A histidine sits on a loop near the N-terminus of bacterial elongation factor Ts, the nucleotide exchange factor for EF-Tu. Together with nearby strand and helix residues, it forms part of the surface facing our binder, a 113-residue nanobody.

Target sequence: MVFSYIHPGGRLGVLIELNCETDFVAKTDGFNELANNIAMQIAATNPLSISRDDIDENLLNREKEIFHQQAVSSGKPENVINKIVEGRIEKFYSEICLFDQEYIRDPDRKISDLFNETIATLGENIVIKRFVRYAIGEESSSD

Starting nanobody: EVQLVESGGGVVQPGGSLRLSCVASRIDFSGISYAWYRQTPGNQRDWLATIDKSDYEFYADSVKGRFTVSRDNAKNTVYLQMNSLRPEDTALYYCRDQSEGYWGQGTLVTVSS

This is the structural model for those sequences.
């Protein structure tokens, strides 16, 4: 199933591919609510990937190196630096990975929790296959 | 430490308006998304609105058209303009820093005749 969210004004849009096993579940209110809520989540938070496994290793290593260099400038012992870097990496994941993000409508849950709960309720596996987010890159409008 | 301080709550008649403010103690305020929530006793917090770092505004259906979220980066402040208030809008209102996940202390809004 393909779902879309177009933000008022037409300058921001999201498409998602959300799959379940049967047409029966695809027609339920629960599946369609999930799709709409996830599309808005992506629009509002601009994730780069669905899960941690989807992140480019080169990007991850560059970010880790930046965090390490910043932490080293503090002059602290290596074990403290390593803890700081680990914490910053976890925050990085929570910002850019959809499944690690907090759910806007209920921040006590992650998006991964929302998926697991919906799968349990509807009795079918549900997978977000891919998404795309388009935002007009500048604030200038077309003349 | 990041601190968020909400203010502007009070008692208002149905149909009235209030503007809530949330002052954030962050040097990087303009790069952060902020959101407003509300809570009644015994219930979960309800998401109301989000303003992202690109100034896109997102609203829950229950408040769309009545509430407006905005920000003033020069004052490190996020606003929630609440119009056409109803008794069911009575709640404790919170702002949230979506980068670090901090909450403010809340400001009480009571809508009653």

All structures and binding effects here are model predictions, and experiments could show something different. Numbering is sequential along each chain, with no antibody scheme applied.

At the start, the binder's CDR2 lies against the target's His7 and Leu12, while CDR3 forms salt bridges with the target's Lys91 and Glu102. The framework residues Tyr37, Trp47 and Trp103 cover the target loop from Ile104 to Pro107. Each step mutates the binder and is compared with the parent sequence, the best design up to that point.

## Step 1: F58I

Per the model, F58I probably lowers affinity for the target sharply. The binder's Phe58, in CDR2, nestles among the target's Tyr5, His7, Leu12, Ala43 and Ala44, whereas the isoleucine variant cannot be placed reliably. Isoleucine is also hydrophobic, so the pocket may need the shape of a flat ring. Phe58 stays.

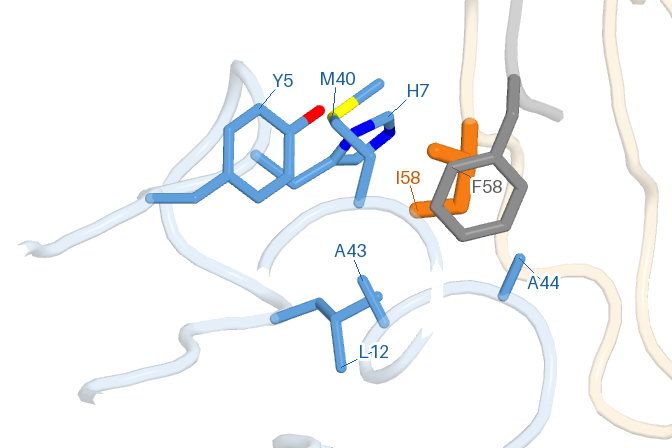
F58I beside the target's Tyr5, His7, Leu12, Met40, Ala43 and Ala44, with the old side chain gray, the new one orange and target residues blue. The close-ups each come from a single predicted structure, whose polar contacts are dashed; the text goes by what most predictions agree on, which may be fewer bonds.

## Step 2: Q98E

Following Q98E, this binder is predicted to bind more weakly. Gln98 in CDR3 only grazes the target's Glu102 and Ile104. Glutamate has nearly the same shape but brings a negative charge close to that Glu102, so repulsion is the likely cost. The mutation is dropped.

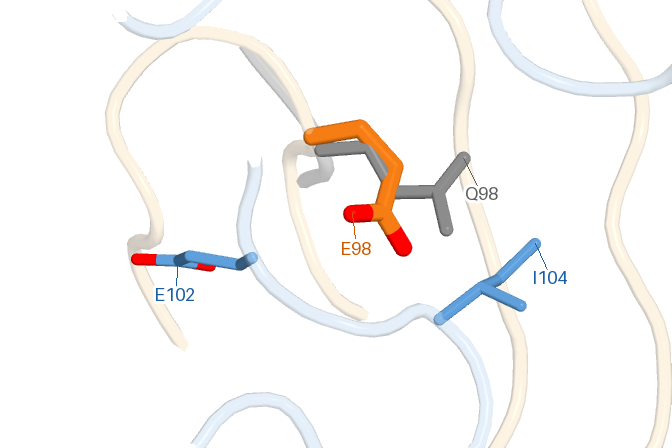
Q98E with the target's Glu102 and Ile104.

## Step 3: Y56F, R96M, S99P

When Y56F, R96M and S99P are introduced, the modelled complex is weaker. In CDR2, Phe56 lacks the tyrosine's hydrogen bond to the backbone of the target's Arg11, and shifts from the target's His7 toward Ala135. In CDR3, Met96 gives up the salt bridge to the target's Glu102 and the contact with Pro107. Pro99 trades a hydrogen bond to the target's Lys91 for contact with Glu95.

The binder's Asp52 gains a salt bridge to the target's Arg133, but its Glu100 ends up near the like-charged target Glu95. The lost polar contacts could explain the result, though no single mutation can be blamed. None is kept.

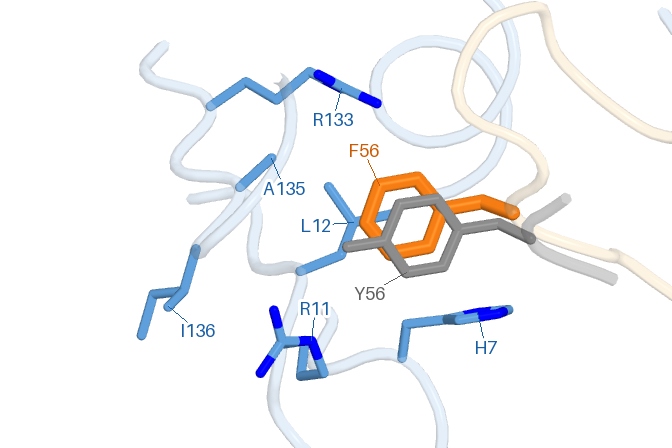
Y56F with the target's His7, Arg11, Leu12, Arg133, Ala135 and Ile136.

## Step 4: D52M, Y56W

The predicted effect of D52M and Y56W on binding is positive. In CDR2, Asp52 hardly reaches the target's Ala44 and Arg133, while methionine settles against Ala44, a natural partner for a nonpolar chain. Trp56 keeps the contacts with the target's His7 and Leu12, lies along Arg11 instead of bonding to its backbone, and hydrogen-bonds to Glu138.

Elsewhere, the binder's Thr50 meets the target's Ile104 and its Phe58 reaches the target's Met40. At the target's Lys91, the binder's Ser99 now bonds through backbone and its Glu100 loses some packing. Fuller coverage of the surface plausibly drives the gain, and both mutations enter the parent sequence.

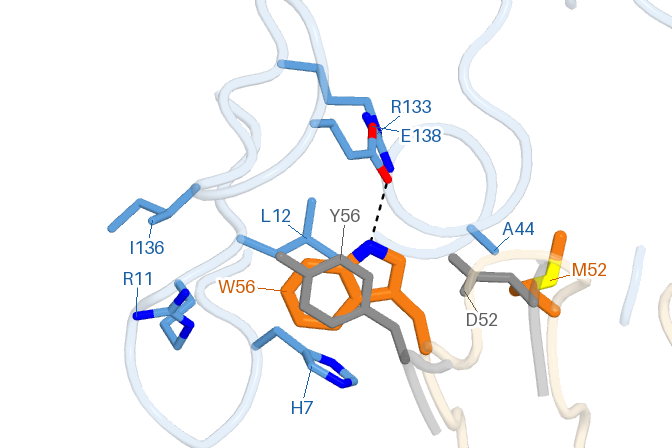
Y56W and D52M with the target's His7, Arg11, Leu12, Ala44, Arg133, Ile136 and Glu138.

## Step 5: M52S, W56L, S99W

Put simply, M52S, W56L and S99W are expected to make this binder stick less tightly. Ser52 only brushes the target's Ala44, and Leu56 loses the tryptophan's snug fit and its hydrogen bond to the target's Glu138. The binder's Thr50 also slips from the target's Ile104. Trp99 adds packing against the target's helical Lys91 and Glu95, and the binder's Lys53 pairs with that glutamate, but these gains apparently cannot offset the smaller CDR2 side chains. The parent sequence stands.

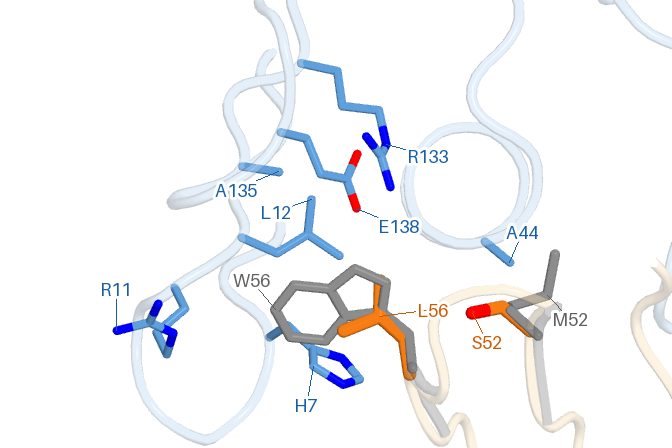
W56L and M52S with the target's His7, Arg11, Leu12, Ala44, Arg133, Ala135 and Glu138.

## Step 6: F58Y, R96M, S99E

Here's the takeaway for F58Y, R96M and S99E: predicted binding deteriorates severely. No dependable pose emerges, so we can only reason from the old contacts. Tyr58 would bring a hydroxyl into a largely nonpolar pocket, Met96 cannot form the salt bridge to the target's Glu102, and Glu99 replaces a serine bonded to the target's Lys91. Any of these might contribute, and all are discarded.

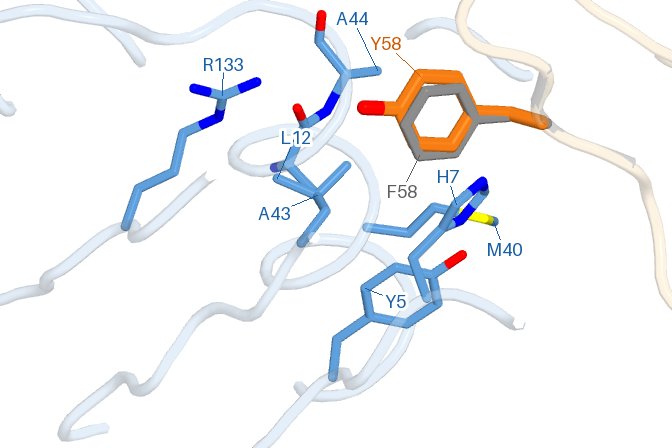
F58Y laid onto the parent's pose, with the target's Tyr5, His7, Leu12, Met40, Ala43, Ala44 and Arg133.

## Step 7: Y34F, E57L, Q98M

Per the model, Y34F, E57L and Q98M together probably boost affinity. Position 34 in CDR1 has no persistent target contact with either ring. Position 57 in CDR2 bonds to the target's His7 through its backbone, which leucine preserves. The clearest change is Met98, which rests against the target's Ile104 where glutamine only skimmed it, although the binder's Thr50 loses its own contact there. That hydrophobic pairing is a plausible, unisolated source of the gain. All three are carried forward.

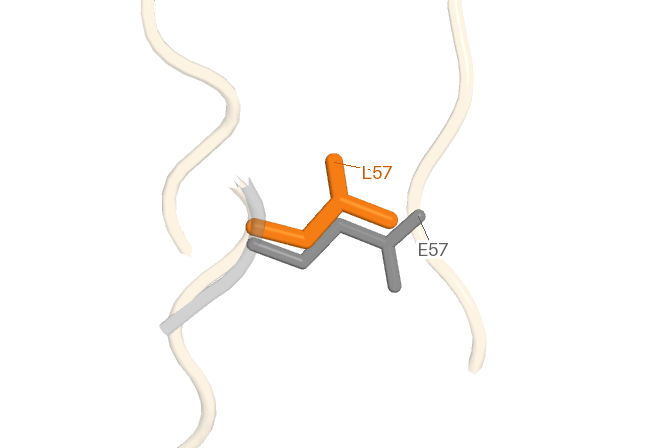
E57L, with no target residue close enough to be drawn.

## Step 8: F58V

Following F58V, the binder is predicted to bind far more weakly, and the model cannot settle on a complex. Valine is short and branched, and presumably cannot span the pocket from the target's Tyr5 and His7 to its Met40 and Ala44. The phenylalanine is retained.

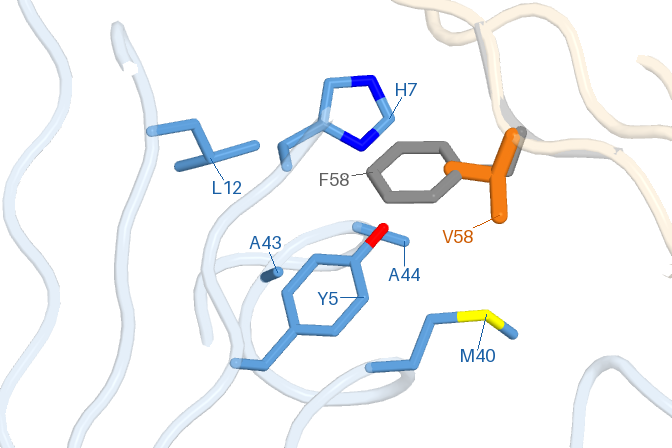
F58V laid onto the parent's pose, with the target's Tyr5, His7, Leu12, Met40, Ala43 and Ala44.

## Step 9: T50A, S54F, F58I

When T50A, S54F and F58I are introduced, the computed complex is much weaker and its pose uncertain. In the parent's CDR2, Thr50 and Ser54 make only glancing contact with the target's Ile104 and Glu138, respectively. F58I alone was very costly in step 1 and could account for this, so we learn little about its companions. Nothing is adopted.

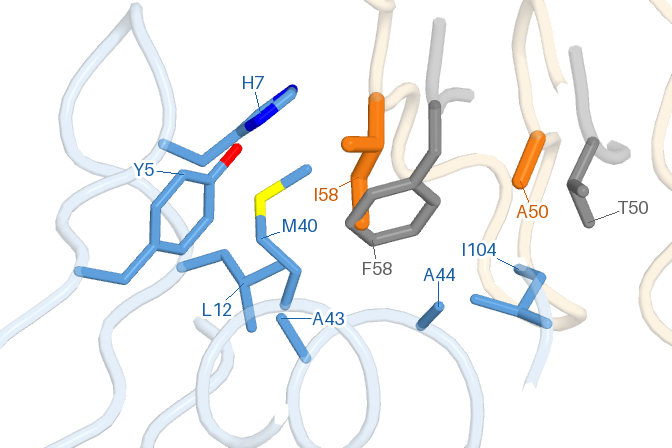
F58I and T50A with the target's Tyr5, His7, Leu12, Met40, Ala43, Ala44 and Ile104.

## Step 10: T50S

The effect of T50S on modelled binding is positive. Serine keeps the hydroxyl and sheds a methyl group, yet both residues sit just at the edge of the target's Ile104. The contacts do not explain the improvement. Ser50 joins the parent sequence.

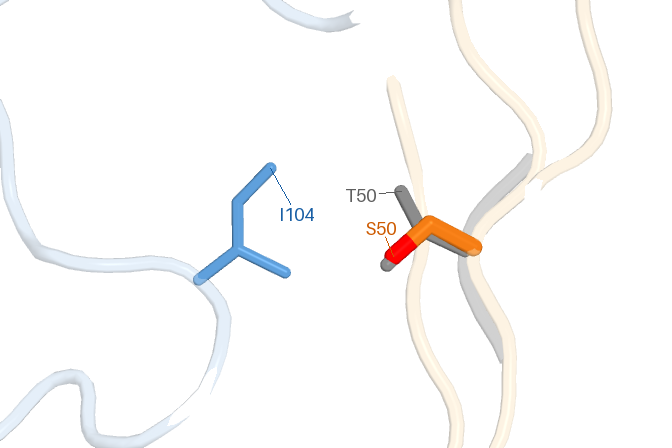
T50S with the target's Ile104.

## Step 11: L57Y, F58W

Put simply, L57Y and F58W make this binder stick much less tightly in the prediction. Tyr57 keeps the backbone bond to the target's His7. Trp58 occupies the pocket and hydrogen-bonds to the target's Tyr5, but no longer touches its Met40. The binder's Trp47 also loses that methionine, and its Ser99 and Glu100 lose their bonds to the target's Lys91. The larger ring may shift the whole nanobody, at the expense of distant contacts. The pair is set aside.

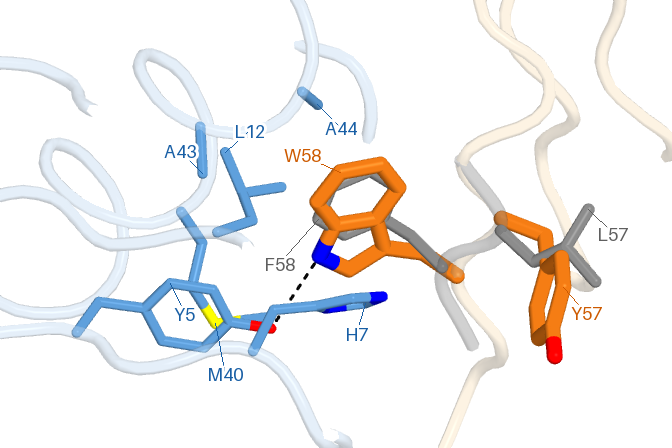
F58W and L57Y with the target's Tyr5, His7, Leu12, Met40, Ala43 and Ala44.

## Step 12: L57N, F58R

Here's the takeaway for L57N and F58R: computed binding deteriorates greatly, leaving no trustworthy pose. Asparagine could in principle keep the backbone bond to the target's His7. Arginine is the likelier culprit, since it would bury a charge beside the target's Leu12, Met40 and Ala43. The parent sequence is unchanged.

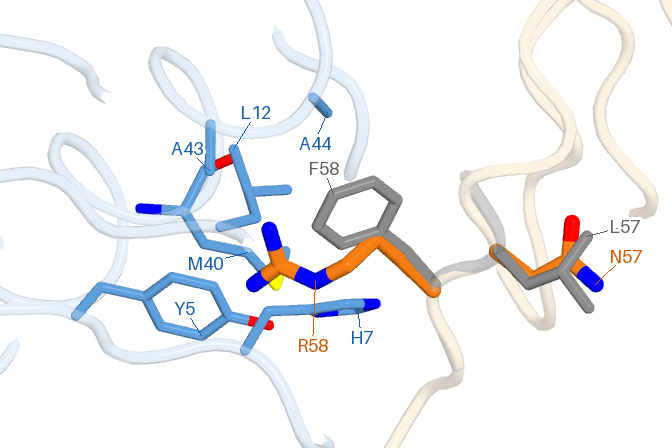
F58R and L57N laid onto the parent's pose, with the target's Tyr5, His7, Leu12, Met40, Ala43 and Ala44.

## Step 13: M52T, W56Y

Per the model, M52T and W56Y probably lower affinity by a wide margin. Met52 by now covers the target's Ala44 and Thr45, while threonine reaches only Ala44. Tyr56 bonds to the target backbone at Arg11 and Ile136 and touches Ala135, but leaves His7 and Glu138.

The binder's Ser99 gains a hydrogen bond to the target's Glu95, but its Trp47, Arg96 and Met98 lose packing with the target's Met40, Pro107 and Ile104, respectively. Such scattered losses suggest that the nanobody sits differently. Met52 and Trp56 remain.

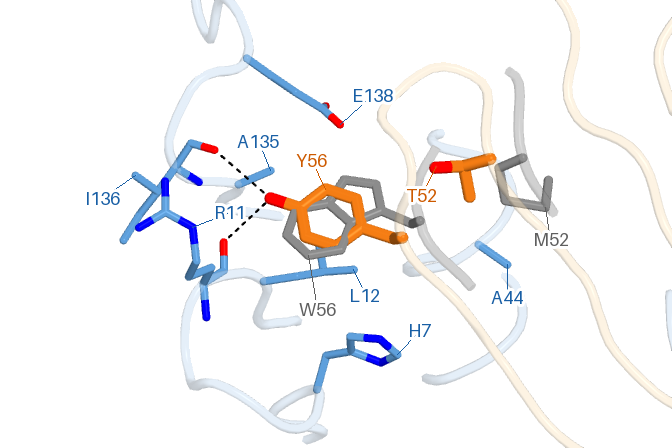
W56Y and M52T with the target's His7, Arg11, Leu12, Ala44, Ala135, Ile136 and Glu138.

## Step 14: S33G, W56F, M98L

Following S33G, W56F and M98L, the binder is expected to bind more weakly. Position 33 in CDR1 has no lasting target contact before or after. Phe56 covers much the same surface as tryptophan, plus the target's Ala135, but has no donor for the target's Glu138. Leu98 no longer holds the target's Ile104, perhaps lacking methionine's reach. Either loss could matter, and the mutations are not kept.

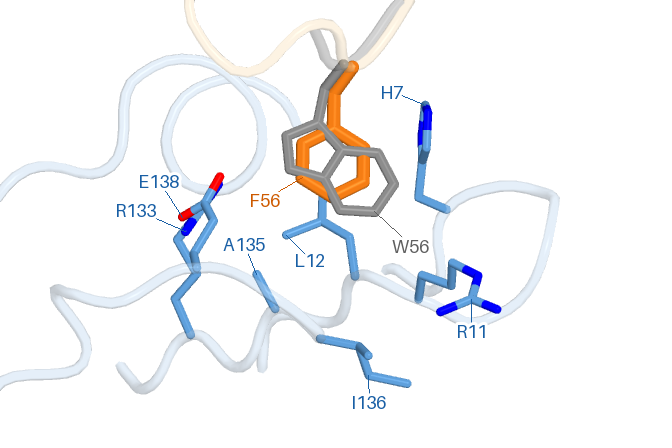
W56F with the target's His7, Arg11, Leu12, Arg133, Ala135, Ile136 and Glu138.

## Step 15: L57W, S99H, E100V

When L57W, S99H and E100V are introduced, the predicted complex is much weaker. Trp57 keeps its backbone bond and adds packing against the target's His7 and Pro8. His99 lies against the target's Lys91, bonds to it through backbone and hydrogen-bonds to Glu95. Val100, however, scarcely reaches the lysine with which Glu100 forms a salt bridge. That charge pair may be worth more than the added contacts. The parent sequence stays.

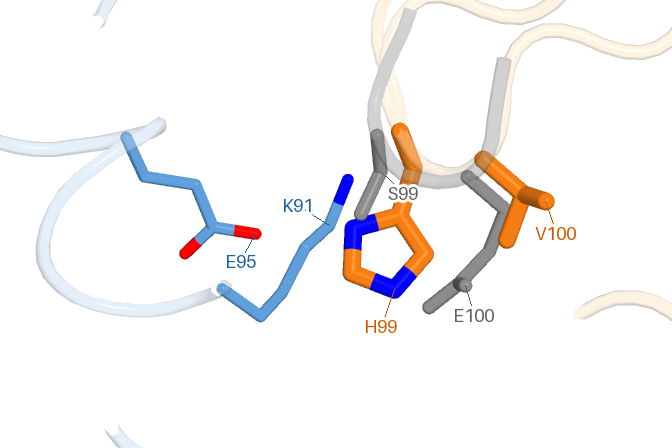
S99H and E100V with the target's Lys91 and Glu95.

## Step 16: L57F, S99T, E100M

The computed effect of L57F, S99T and E100M on binding is negative. Phe57 preserves the backbone bond to the target's His7, and Thr99 still bonds to the target's Lys91, now through backbone. Met100 loses both the packing and the salt bridge with that lysine. This again points to the charge at position 100, although it is not tested alone. None is carried forward.

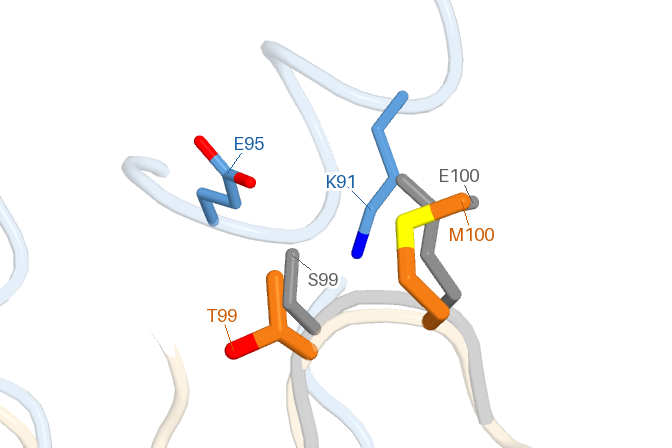
S99T and E100M with the target's Lys91 and Glu95.

## Step 17: W56V

Put simply, W56V is predicted to make this binder stick less tightly. Valine still touches the target's His7 but loses Arg11, Leu12 and the hydrogen bond to Glu138. This isolated change suggests that the indole's breadth, its hydrogen bond or both are useful. Trp56 is kept.

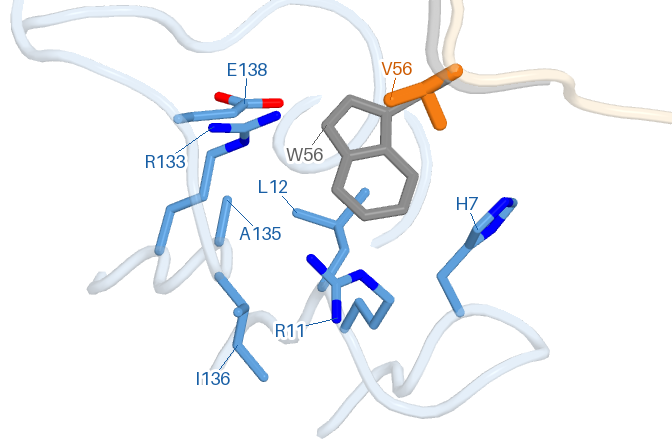
W56V with the target's His7, Arg11, Leu12, Arg133, Ala135, Ile136 and Glu138.

## What this target wants

The best design is that of step 10, carrying Y34F, T50S, D52M, Y56W, E57L and Q98M. Its predicted binding is far better than the starting nanobody's, and its interface is modelled with confidence.

Final nanobody: EVQLVESGGGVVQPGGSLRLSCVASRIDFSGISFAWYRQTPGNQRDWLASIMKSDWLFYADSVKGRFTVSRDNAKNTVYLQMNSLRPEDTALYYCRDMSEGYWGQGTLVTVSS

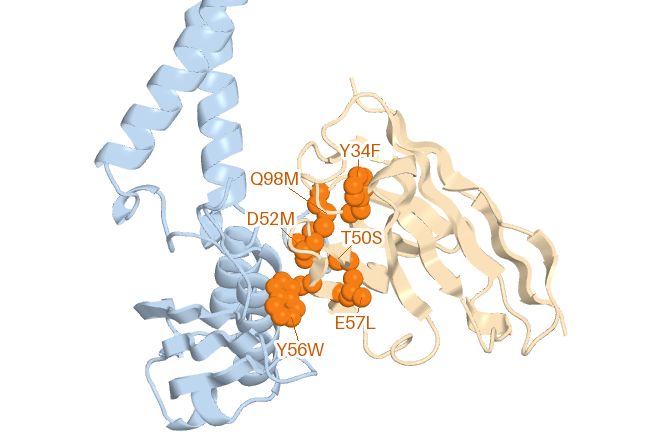
The whole final complex, with the target pale blue, the binder pale orange and side chains that differ from the start as orange spheres.

Above all, the predictions favor phenylalanine at binder position 58, in the pocket formed by the target's Tyr5, His7, Leu12, Met40, Ala43 and Ala44. Isoleucine and valine are each very costly alone, and designs with tyrosine, tryptophan or arginine there fare as poorly, albeit alongside other mutations. Nearby, the model prefers tryptophan at 56, spanning the target's His7, Arg11 and Leu12 and bonding to Glu138, and methionine at 52, over the target's Ala44 and Thr45. Position 57 contributes through its backbone, and serine is favored over threonine at 50 for reasons that remain unclear.

In CDR3, the favored designs pair Arg96 with the target's Glu102, Ser99 and Glu100 with the target's Lys91, and Met98 with the target's Ile104. The framework's Tyr37, Trp47 and Trp103 hold the target's Ile104 to Pro107 loop, and its Arg45 forms a salt bridge with the target's Asp108, though none of these is mutated here. The predictions argue against replacing Phe58, shrinking 52 or 56, placing an acid at 98, or giving up the CDR3 salt bridges for extra nonpolar bulk.